Client: My target is a DUF6883 domain-containing protein from Selenomonas: MTLEIRGYGIAVFPKEKLTQYALNPAKDKHKAEAFYSALGYQIQDAEELMRNVSLHINDFAAVEKPDNGYGKRFQIRMALTGKNGKTANVMTAWIQDKDTEVVRLISIYVTR

The starting binder is this antibody Fv: VH: QVQLVQSGAEVKKPGASVKVSCKASGYNFDDLLIHWVRQAPGQGLEWMGRILFKYGNTKYAPRLQDRVTMTRDTSTSTVYMELSSLRSEDTAVYYCARYPRDSKVYWGQGTTVTVSS VL: DVVMTQSPLSLPVTLGQPASISCKSSQSVLRPNGKANLNWFQQRPGQSPRRLIYEVSNRDSGVPDRFSGSGSGTDFTLKISRVEAEDVGVYYCMQTFFAPYTFGQGTRLEIK

Predicted structure:
């Protein structure tokens, strides 16, 4: 999936970041359970979570991290309402690698 | 070495179409985003759109949206820009470009398209 | 569309003297983090454009330090501290915050 992050351009959000990691209890049980308990998302809900992120990401401010020479990194913390009707904070971390203008997702997780 | 090499000059009649190619070499093509920019004689630069090479996702300038099509061929590392229903105002040099936020920008050599009235 | 307005459109300069080019955007091009998606390009006669400056004030690799950019909000400036013969050409500002990306009209720099 691709989406537009205002001021950063086109971003790549691979479904695999959700199905292989963030929503996969075999990889990280605590992160996957946090998505389920906080927002009602499980591994089969990956595309729904991706759509929710895409719809709202431009409503929230980016925070840029110090440049370490490998790419431009930033985070966007979003208050999202999940499929269970509850609202929780979701952190997304992004990088624009050196020698590209394409932004890619590093990580996504429920946070406080 | 990074290069963007474009197809040669074209002369077209009004109402025809033109398809300009841009071949990329020396890149990791997974993150390749190619922009198209044109410049009419004696005039400034106009952004036409962009294509993400890996997935083929496009974004076009609204003014050209109905006439422009950008495609890619992953087997040849080539992107194409096609402009239909040509008018004399489409006479321009057409550039493909890659301009990362904080590293070197690469431009194709330009392709002159002339639409004779 | 965001309109980028440059002044002056024609800039004759004596060798070794400073030059200054203004660019104003019709809307703010600030990212939520306070940085602006404002670039400067140089086009020498008969050549493809070349980016000089990204994010208002960062010089691209190989751009001489006599080129500097400044500004914020909607008002931006490109300065050349001491104009050299090789600086002849047309200079464009460009915003990349809103699609379609838009250029200023260009400023033609010439040696008197």
């Amino acid at each position: 999936m691709t989406l537009e992050i205002r001021g950063y351009g086109i971003a790549v959000f691979p479904k695999e970041k959700l199905t292989q990691y963030a929503l996969n209890p075999a990889k990280d049980k605590h992160k996957a359970e946090a998505f389920y308990s906080a927002l009602g998302y499980q591994i089969q809900d990956a595309e729904e979570l991706m759509r929710n992120v895409s719809l709202h990401i431009n409503d929230f401010a980016a925070v840029e991290k110090p440049d370490n020479g490998y790419g431009k990194r930033f985070q966007i913390r979003m208050a999202l309402t999940g499929k269970n009707g509850k609202t929780a904070n979701v952190m997304t971390a992004w990088i624009q690698d050196k020698d590209t203008e394409v932004v890619r997702l590093i990580s996504i997780y429920v946070t406080r | 070495q990074v290069q963007l090499v474009q197809s040669g000059a074209e002369v077209k009649k009004p109402g025809a179409s033109v398809k300009v190619s841009c071949k990329a070499s020396g890149y990791n093509f997974d993150d390749l985003l190619i922009h198209w920019v044109r410049q009419a004689p004696g005039q400034g630069l106009e952004w036409m759109g962009r294509i993400l090479f890996k997935y083929g996702n496009t974004k076009y300038a609204p003014r050209l949206q109905d006439r422009v099509t950008m495609t890619r061929d992953t087997s040849t590392s080539t992107v194409y820009m096609e402009l239909s229903s040509l008018r004399s105002e489409d006479t321009a040099v057409y550039y493909c470009a890659r301009y990362p936020r904080d590293s070197k920008v690469y431009w194709g050599q330009g392709t002159t398209v002339t639409v004779s009235s | 569309d965001v309109v980028m307005t440059q002044s002056p459109l024609s800039l004759p300069v004596t060798l070794g003297q400073p030059a200054s080019i203004s660019c104003k955007s019709s809307q703010s091009v600030l990212r939520p983090n306070g940085k602006a998606n404002l670039n400067w390009f140089q086009q020498r006669p008969g050549q493809s454009p070349r980016r000089l400056i990204y994010e208002v004030s960062n010089r691209d690799s190989g751009v001489p330090d006599r080129f500097s950019g400044s500004g914020s909000g909607t008002d931006f400036t490109l300065k050349i501290s001491r104009v050299e013969a090789e600086d002849v050409g047309v200079y464009y500002c460009m915003q990349t915050f809103f699609a379609p990306y838009t250029f200023g009209q260009g400023t033609r720099l010439e040696i008197k």

Where do they meet?

Consultant: The site includes target strand residues Thr2, Glu4, Tyr8, Ile10, Lys72 and Gln96, with loops supplying Arg6, Gly7, Glu64 and the acidic stretch from Asp99 to Val102. Binder residues carry H: for the heavy chain or L: for the light, target residues have no prefix, and numbering is sequential along each chain. Every binding outcome comes from assessing a predicted interface, so structures and outcomes alike are computed rather than measured.

Client: What happens with leucine in place of H:Arg98? That CDR-H3 arginine hydrogen-bonds to the backbone of Asp99.

Consultant: The mutant ranks lower than the start, which remains the running best. Its pose is too uncertain to describe new contacts. Leucine's side chain cannot donate that hydrogen bond, which may explain the result.

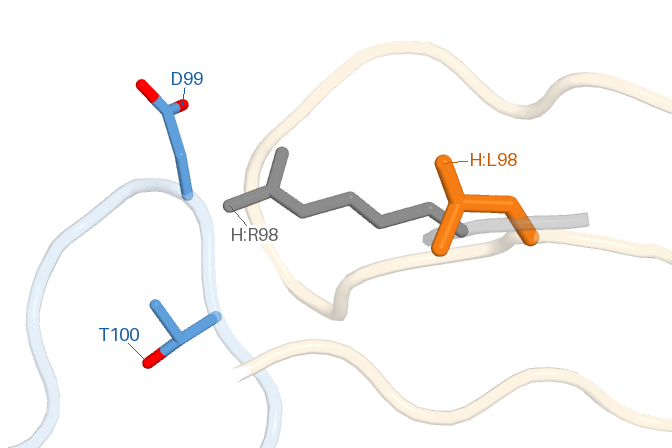
Leucine in place of H:Arg98 near target Asp99 and Thr100, with the old side chain gray, the new one orange and target residues blue. Throughout, dashed lines are the polar contacts of just the one model drawn; the text goes by what most predictions agree on, which may be fewer bonds.

Client: In CDR-H1, H:Leu33 rests against Ile10, Glu101 and Val102. What about valine in its place?

Consultant: That is a predicted gain, and valine is carried forward. It touches only Glu101. Elsewhere, H:Arg101 leaves the like-charged Lys72 for Tyr8 and the Gly7 backbone, and L:Phe97 gains a backbone hydrogen bond with Gly7, while H:Tyr55 loses Val12. The shorter side chain may let neighboring loops settle more favorably.

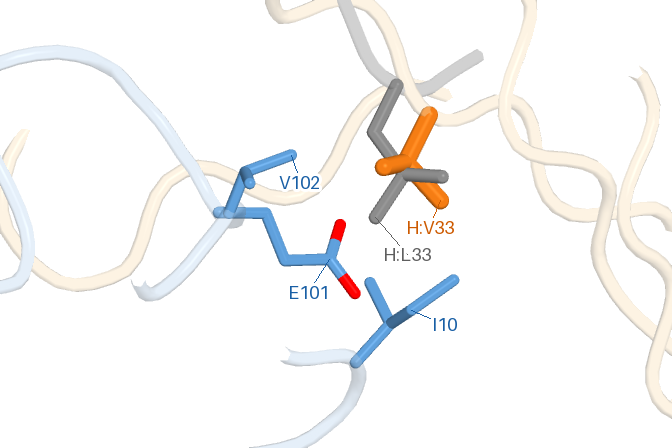
Valine in place of H:Leu33, with target Ile10, Glu101 and Val102.

Client: And leucine in place of L:Asn33, which lies against Glu64 from CDR-L1?

Consultant: Predicted affinity is about the same, so the running best keeps asparagine. Leucine also touches Glu64, while H:Arg101 meets Lys72 and L:Pro32 meets Ala62. A polar side chain seems optional here.

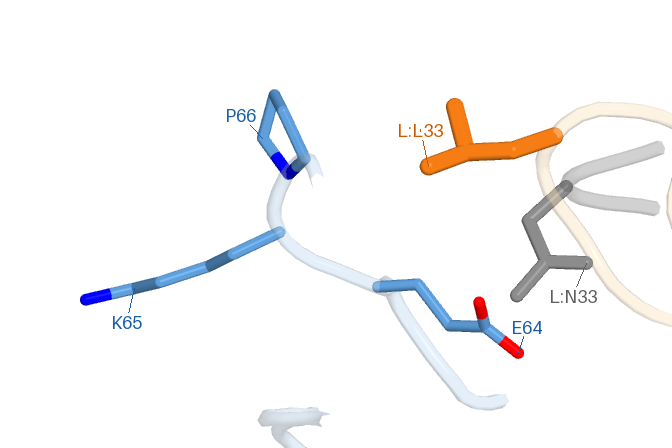
Leucine in place of L:Asn33 near target Glu64, Lys65 and Pro66, with the old binder overlaid on the new pose.

Client: H:Tyr99 in CDR-H3 only grazes Glu101. How does leucine fare in its place?

Consultant: It is predicted to strengthen binding and joins the running best. Leucine itself hardly reaches Glu101 either, but H:Pro100 now touches that residue, and H:Asp102 hydrogen-bonds to Gln96. H:Arg101 gives up Gly7 and Tyr8, and the backbone hydrogen bond between H:Asp31 and Thr100 goes. The benefit is probably indirect, through the arrangement of CDR-H3.

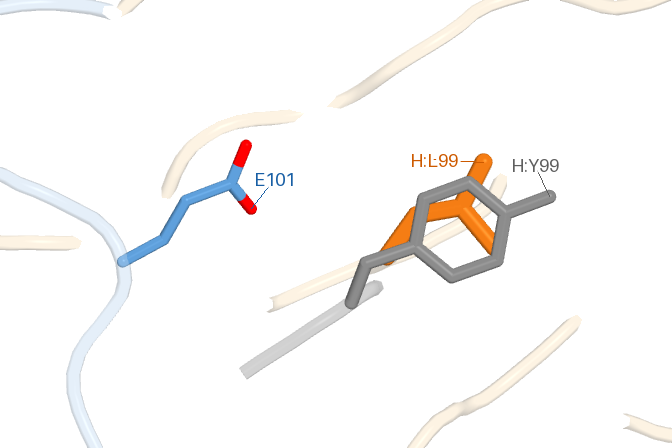
Leucine in place of H:Tyr99, with target Glu101.

Client: What about valine in place of H:Leu52, the CDR-H2 residue against Ile10?

Consultant: Predicted affinity decreases, so leucine stays. Valine still reaches Ile10, and H:Arg101 regains Tyr8, but H:Asp102 loses its bond to Gln96 and H:Ser103 no longer rests on Asp99. Leucine's extra length may fit this hydrophobic spot without shifting the rest of the heavy chain.

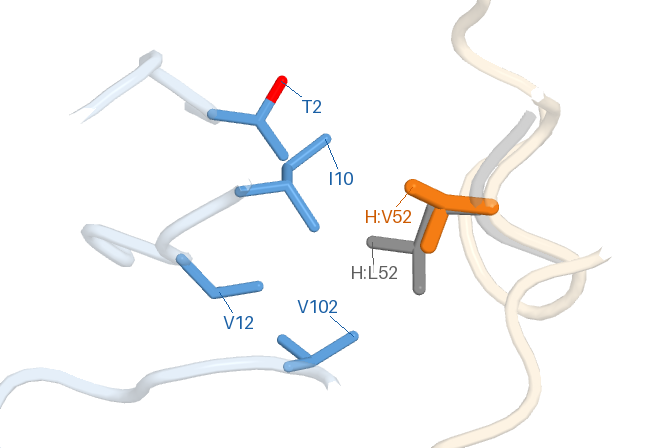
Valine in place of H:Leu52, with target Thr2, Ile10, Val12 and Val102.

Client: In the running best, L:Asn33 both touches Glu64 and hydrogen-bonds to it. What does serine do in its place?

Consultant: The ranking is essentially unchanged, and asparagine is retained. Serine makes both contacts, so its hydroxyl appears to serve as well as the amide in donating to the carboxylate.

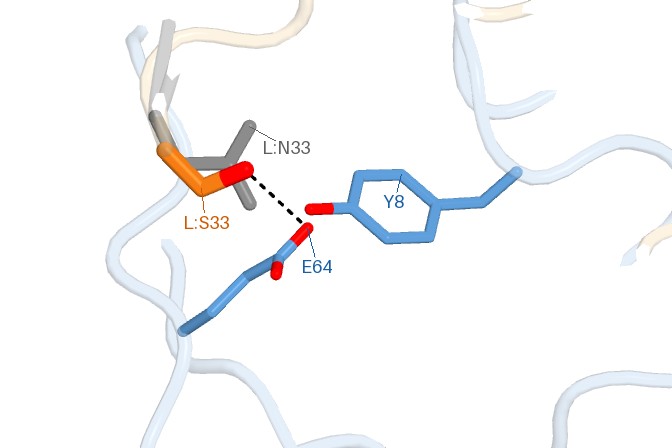
Serine in place of L:Asn33, with target Tyr8 and Glu64.

Client: And asparagine in place of L:Thr96, a CDR-L3 residue that just brushes Gly7?

Consultant: This mutant ranks higher and becomes the running best. Asparagine has no consistent contact with the target, and the only addition elsewhere is H:Arg101 settling against Tyr8. The contacts do not really explain the predicted gain.

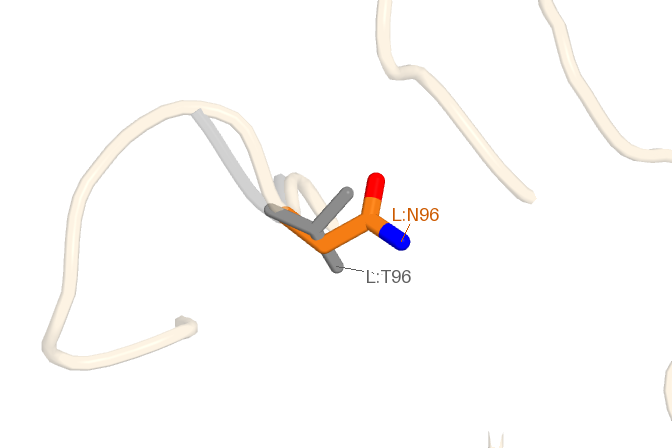
Asparagine in place of L:Thr96, with no target residue close enough to draw.

Client: H:Arg101 in CDR-H3 now lies against Tyr8 and hydrogen-bonds to Gln96. What about leucine in its place?

Consultant: The change is predicted to weaken binding and is dropped. Leucine keeps Tyr8 but cannot bond to Gln96. H:Asp102 loses its Gln96 bond too, and L:Pro32 leaves Ala62. Lys72 gains a salt bridge with L:Glu55 but also sits near the positive L:Arg31. Hydrophobic contact alone apparently cannot replace arginine's polar tip.

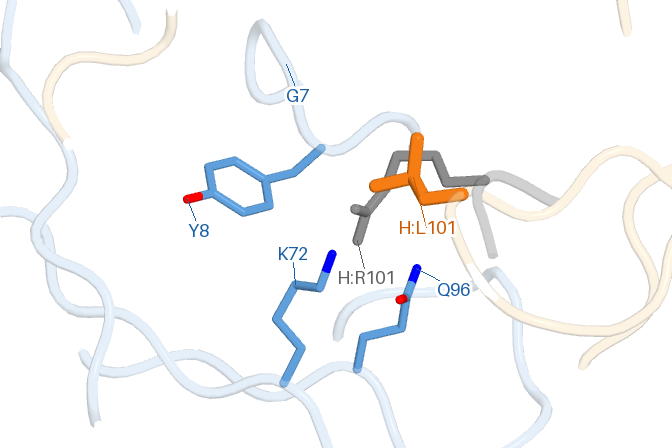
Leucine in place of H:Arg101, with target Gly7, Tyr8, Lys72 and Gln96.

Client: How about leucine in place of its neighbor H:Pro100, which touches Glu101?

Consultant: That brings a large predicted loss, so proline stays. Leucine spreads across Asp99, Thr100 and Glu101, and L:Glu55 pairs with Lys72, but the bond from H:Asp102 to Gln96 disappears. Proline's ring restricts the backbone, and the resulting loop shape may matter more than broader contact.

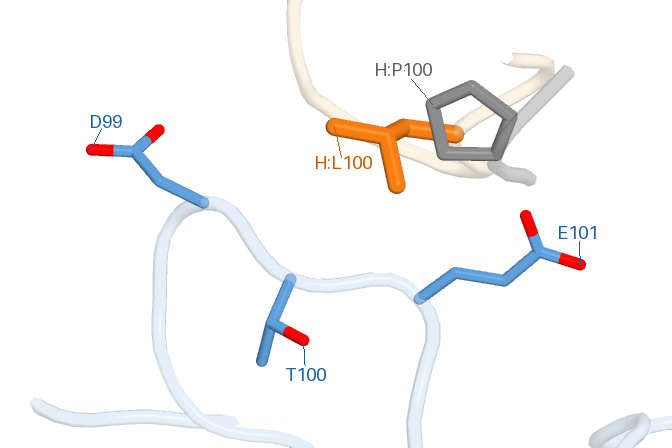
Leucine in place of H:Pro100, with target Asp99, Thr100 and Glu101.

Client: L:Asn37 in CDR-L1 sits against Gly7 and hydrogen-bonds to its backbone. What happens with tyrosine in its place?

Consultant: Predicted affinity decreases sharply, and the running best stands. Tyrosine touches Gly7 without that bond. L:Arg31 gains bonds to the Arg6 and Ile57 backbones, but H:Asp31 approaches the like-charged Asp97. H:His35 no longer rests on Glu101, nor H:Ser103 on Asp99, and H:Asp102 loses Gln96. The ring is probably too bulky here and shifts the wider interface.

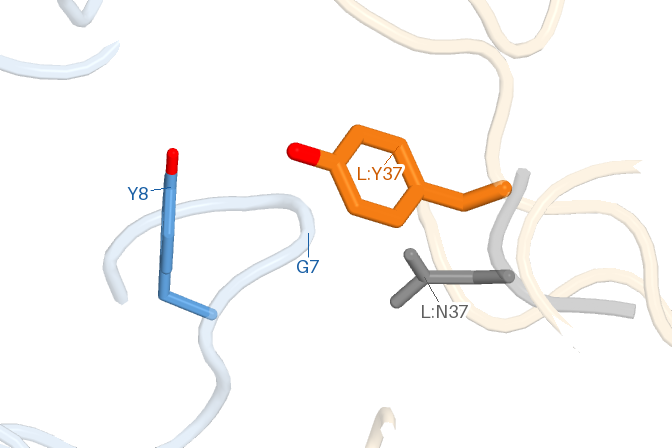
Tyrosine in place of L:Asn37, with target Gly7 and Tyr8.

Client: What about threonine in place of H:Arg101, the residue contacting Tyr8 and Gln96?

Consultant: It ranks lower, so arginine remains. Threonine makes neither contact and only skims Lys72, which again pairs with L:Glu55 and nears L:Arg31. H:Pro100 loses Glu101, and H:Asp102 loses Gln96. Together with the leucine mutant, this suggests the position needs both reach and hydrogen bonding.

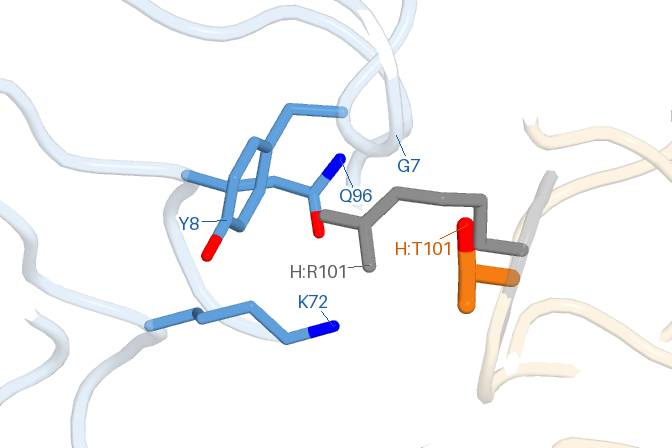
Threonine in place of H:Arg101, with target Gly7, Tyr8, Lys72 and Gln96.

Client: And tyrosine in place of H:Leu99, which has only a marginal contact with Glu101?

Consultant: Restoring the starting residue is predicted to weaken binding greatly, so leucine is kept. Tyrosine's contact is just as marginal. H:Asp31 regains its backbone bond with Thr100, H:Tyr55 meets Val12, and H:Ser103 bonds to Asp99. However, H:Pro100 leaves Glu101, and H:Asp102 loses both its Gln96 bond and a salt bridge with Lys72. This again suggests that the position acts by arranging its loop.

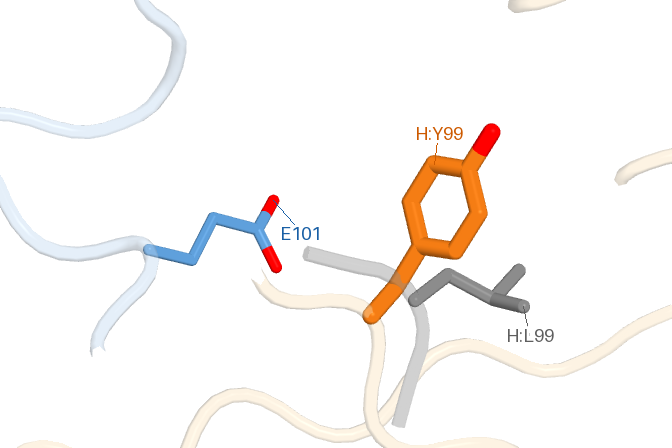
Tyrosine in place of H:Leu99, with target Glu101.

Client: L:Phe97 in CDR-L3 lies against Arg6 and Gly7, with a backbone-to-backbone hydrogen bond to Gly7. How does valine do in its place?

Consultant: The result is a predicted loss, and phenylalanine stays. Valine keeps those contacts. H:Tyr55 gains Val12 and L:Pro32 gains Tyr8, but L:Asn37 no longer rests on Gly7, and H:Asp31 nears Asp97. A broad aromatic ring may cover this target loop better than a small branched side chain.

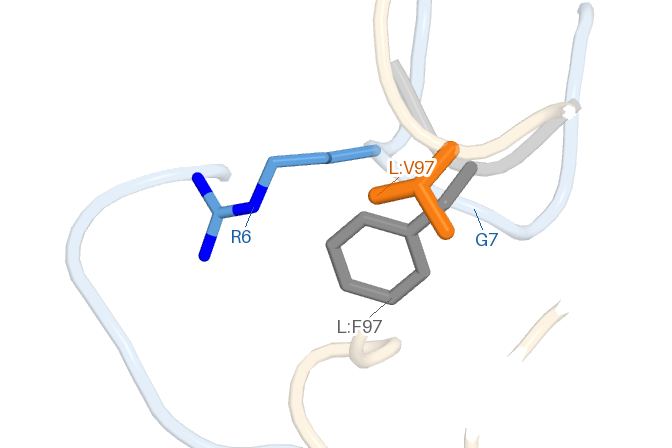
Valine in place of L:Phe97, with target Arg6 and Gly7.

Client: What about glutamine in place of L:Phe97, at that same contact with Arg6 and Gly7?

Consultant: That mutant ranks lower than the running best and is set aside. Glutamine retains only the backbone bond. H:Arg101 trades its Gln96 bond for one to the Gly7 backbone, and L:Asn37 again stops resting on Gly7. A flexible polar side chain seems a poor substitute for the ring.

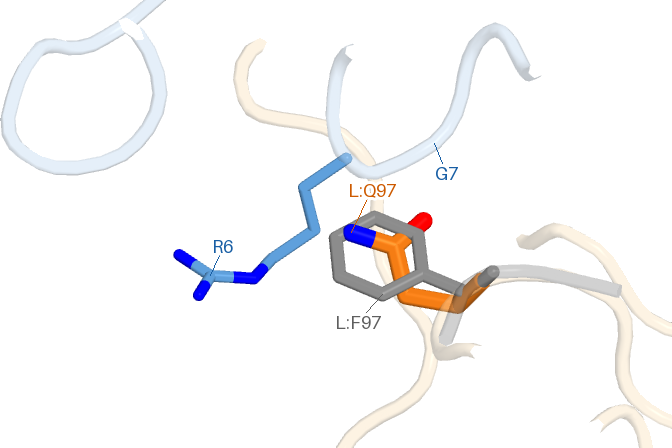
Glutamine in place of L:Phe97, with target Arg6 and Gly7.

Client: Which design is best overall?

Consultant: The one with valine in place of H:Leu33, leucine in place of H:Tyr99 and asparagine in place of L:Thr96. It ranks far higher than the start, and its interface is confidently predicted. Its sequence is: VH: QVQLVQSGAEVKKPGASVKVSCKASGYNFDDLVIHWVRQAPGQGLEWMGRILFKYGNTKYAPRLQDRVTMTRDTSTSTVYMELSSLRSEDTAVYYCARLPRDSKVYWGQGTTVTVSS VL: DVVMTQSPLSLPVTLGQPASISCKSSQSVLRPNGKANLNWFQQRPGQSPRRLIYEVSNRDSGVPDRFSGSGSGTDFTLKISRVEAEDVGVYYCMQNFFAPYTFGQGTRLEIK

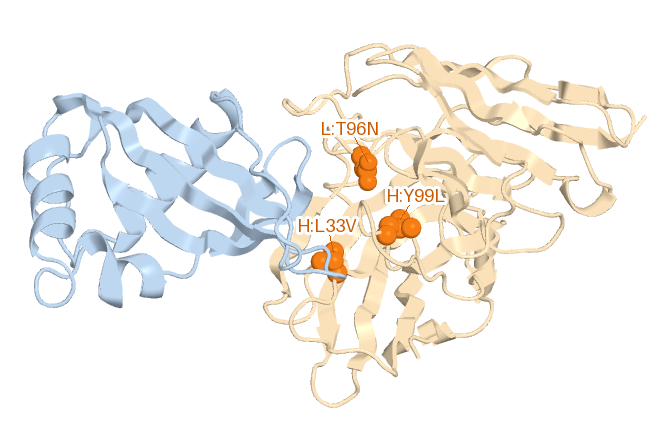
The whole final complex, with the target pale blue, the binder pale orange and side chains that differ from the start as orange spheres.

Client: So what does this target want from a binder?

Consultant: Around Arg6 and Gly7, the predictions favor an aromatic ring at L:Phe97 and a compact hydrogen-bonding side chain at L:Asn37. In CDR-H3, they favor long hydrogen-bond donors at H:Arg98 and H:Arg101, facing the Asp99 backbone and Gln96 respectively, and the rigid H:Pro100 against Glu101. Ile10 is better served by H:Leu52 than by valine.

H:Asp102 pairs with Lys72 and Gln96, and its Gln96 bond vanishes in many lower-ranked mutants, though no change isolates its contribution. Likewise untested are the polar links from H:His35 to Glu101, H:Arg50 to Glu4, H:Asn57 to Thr2 and L:Arg31 to Glu64.

In supporting positions, the predictions prefer the modest aliphatic side chains of H:Val33 and H:Leu99, along with L:Asn96, while L:Asn33 tolerates leucine or serine. They argue most strongly against tyrosine in place of L:Asn37 or H:Leu99, and against leucine in place of H:Pro100.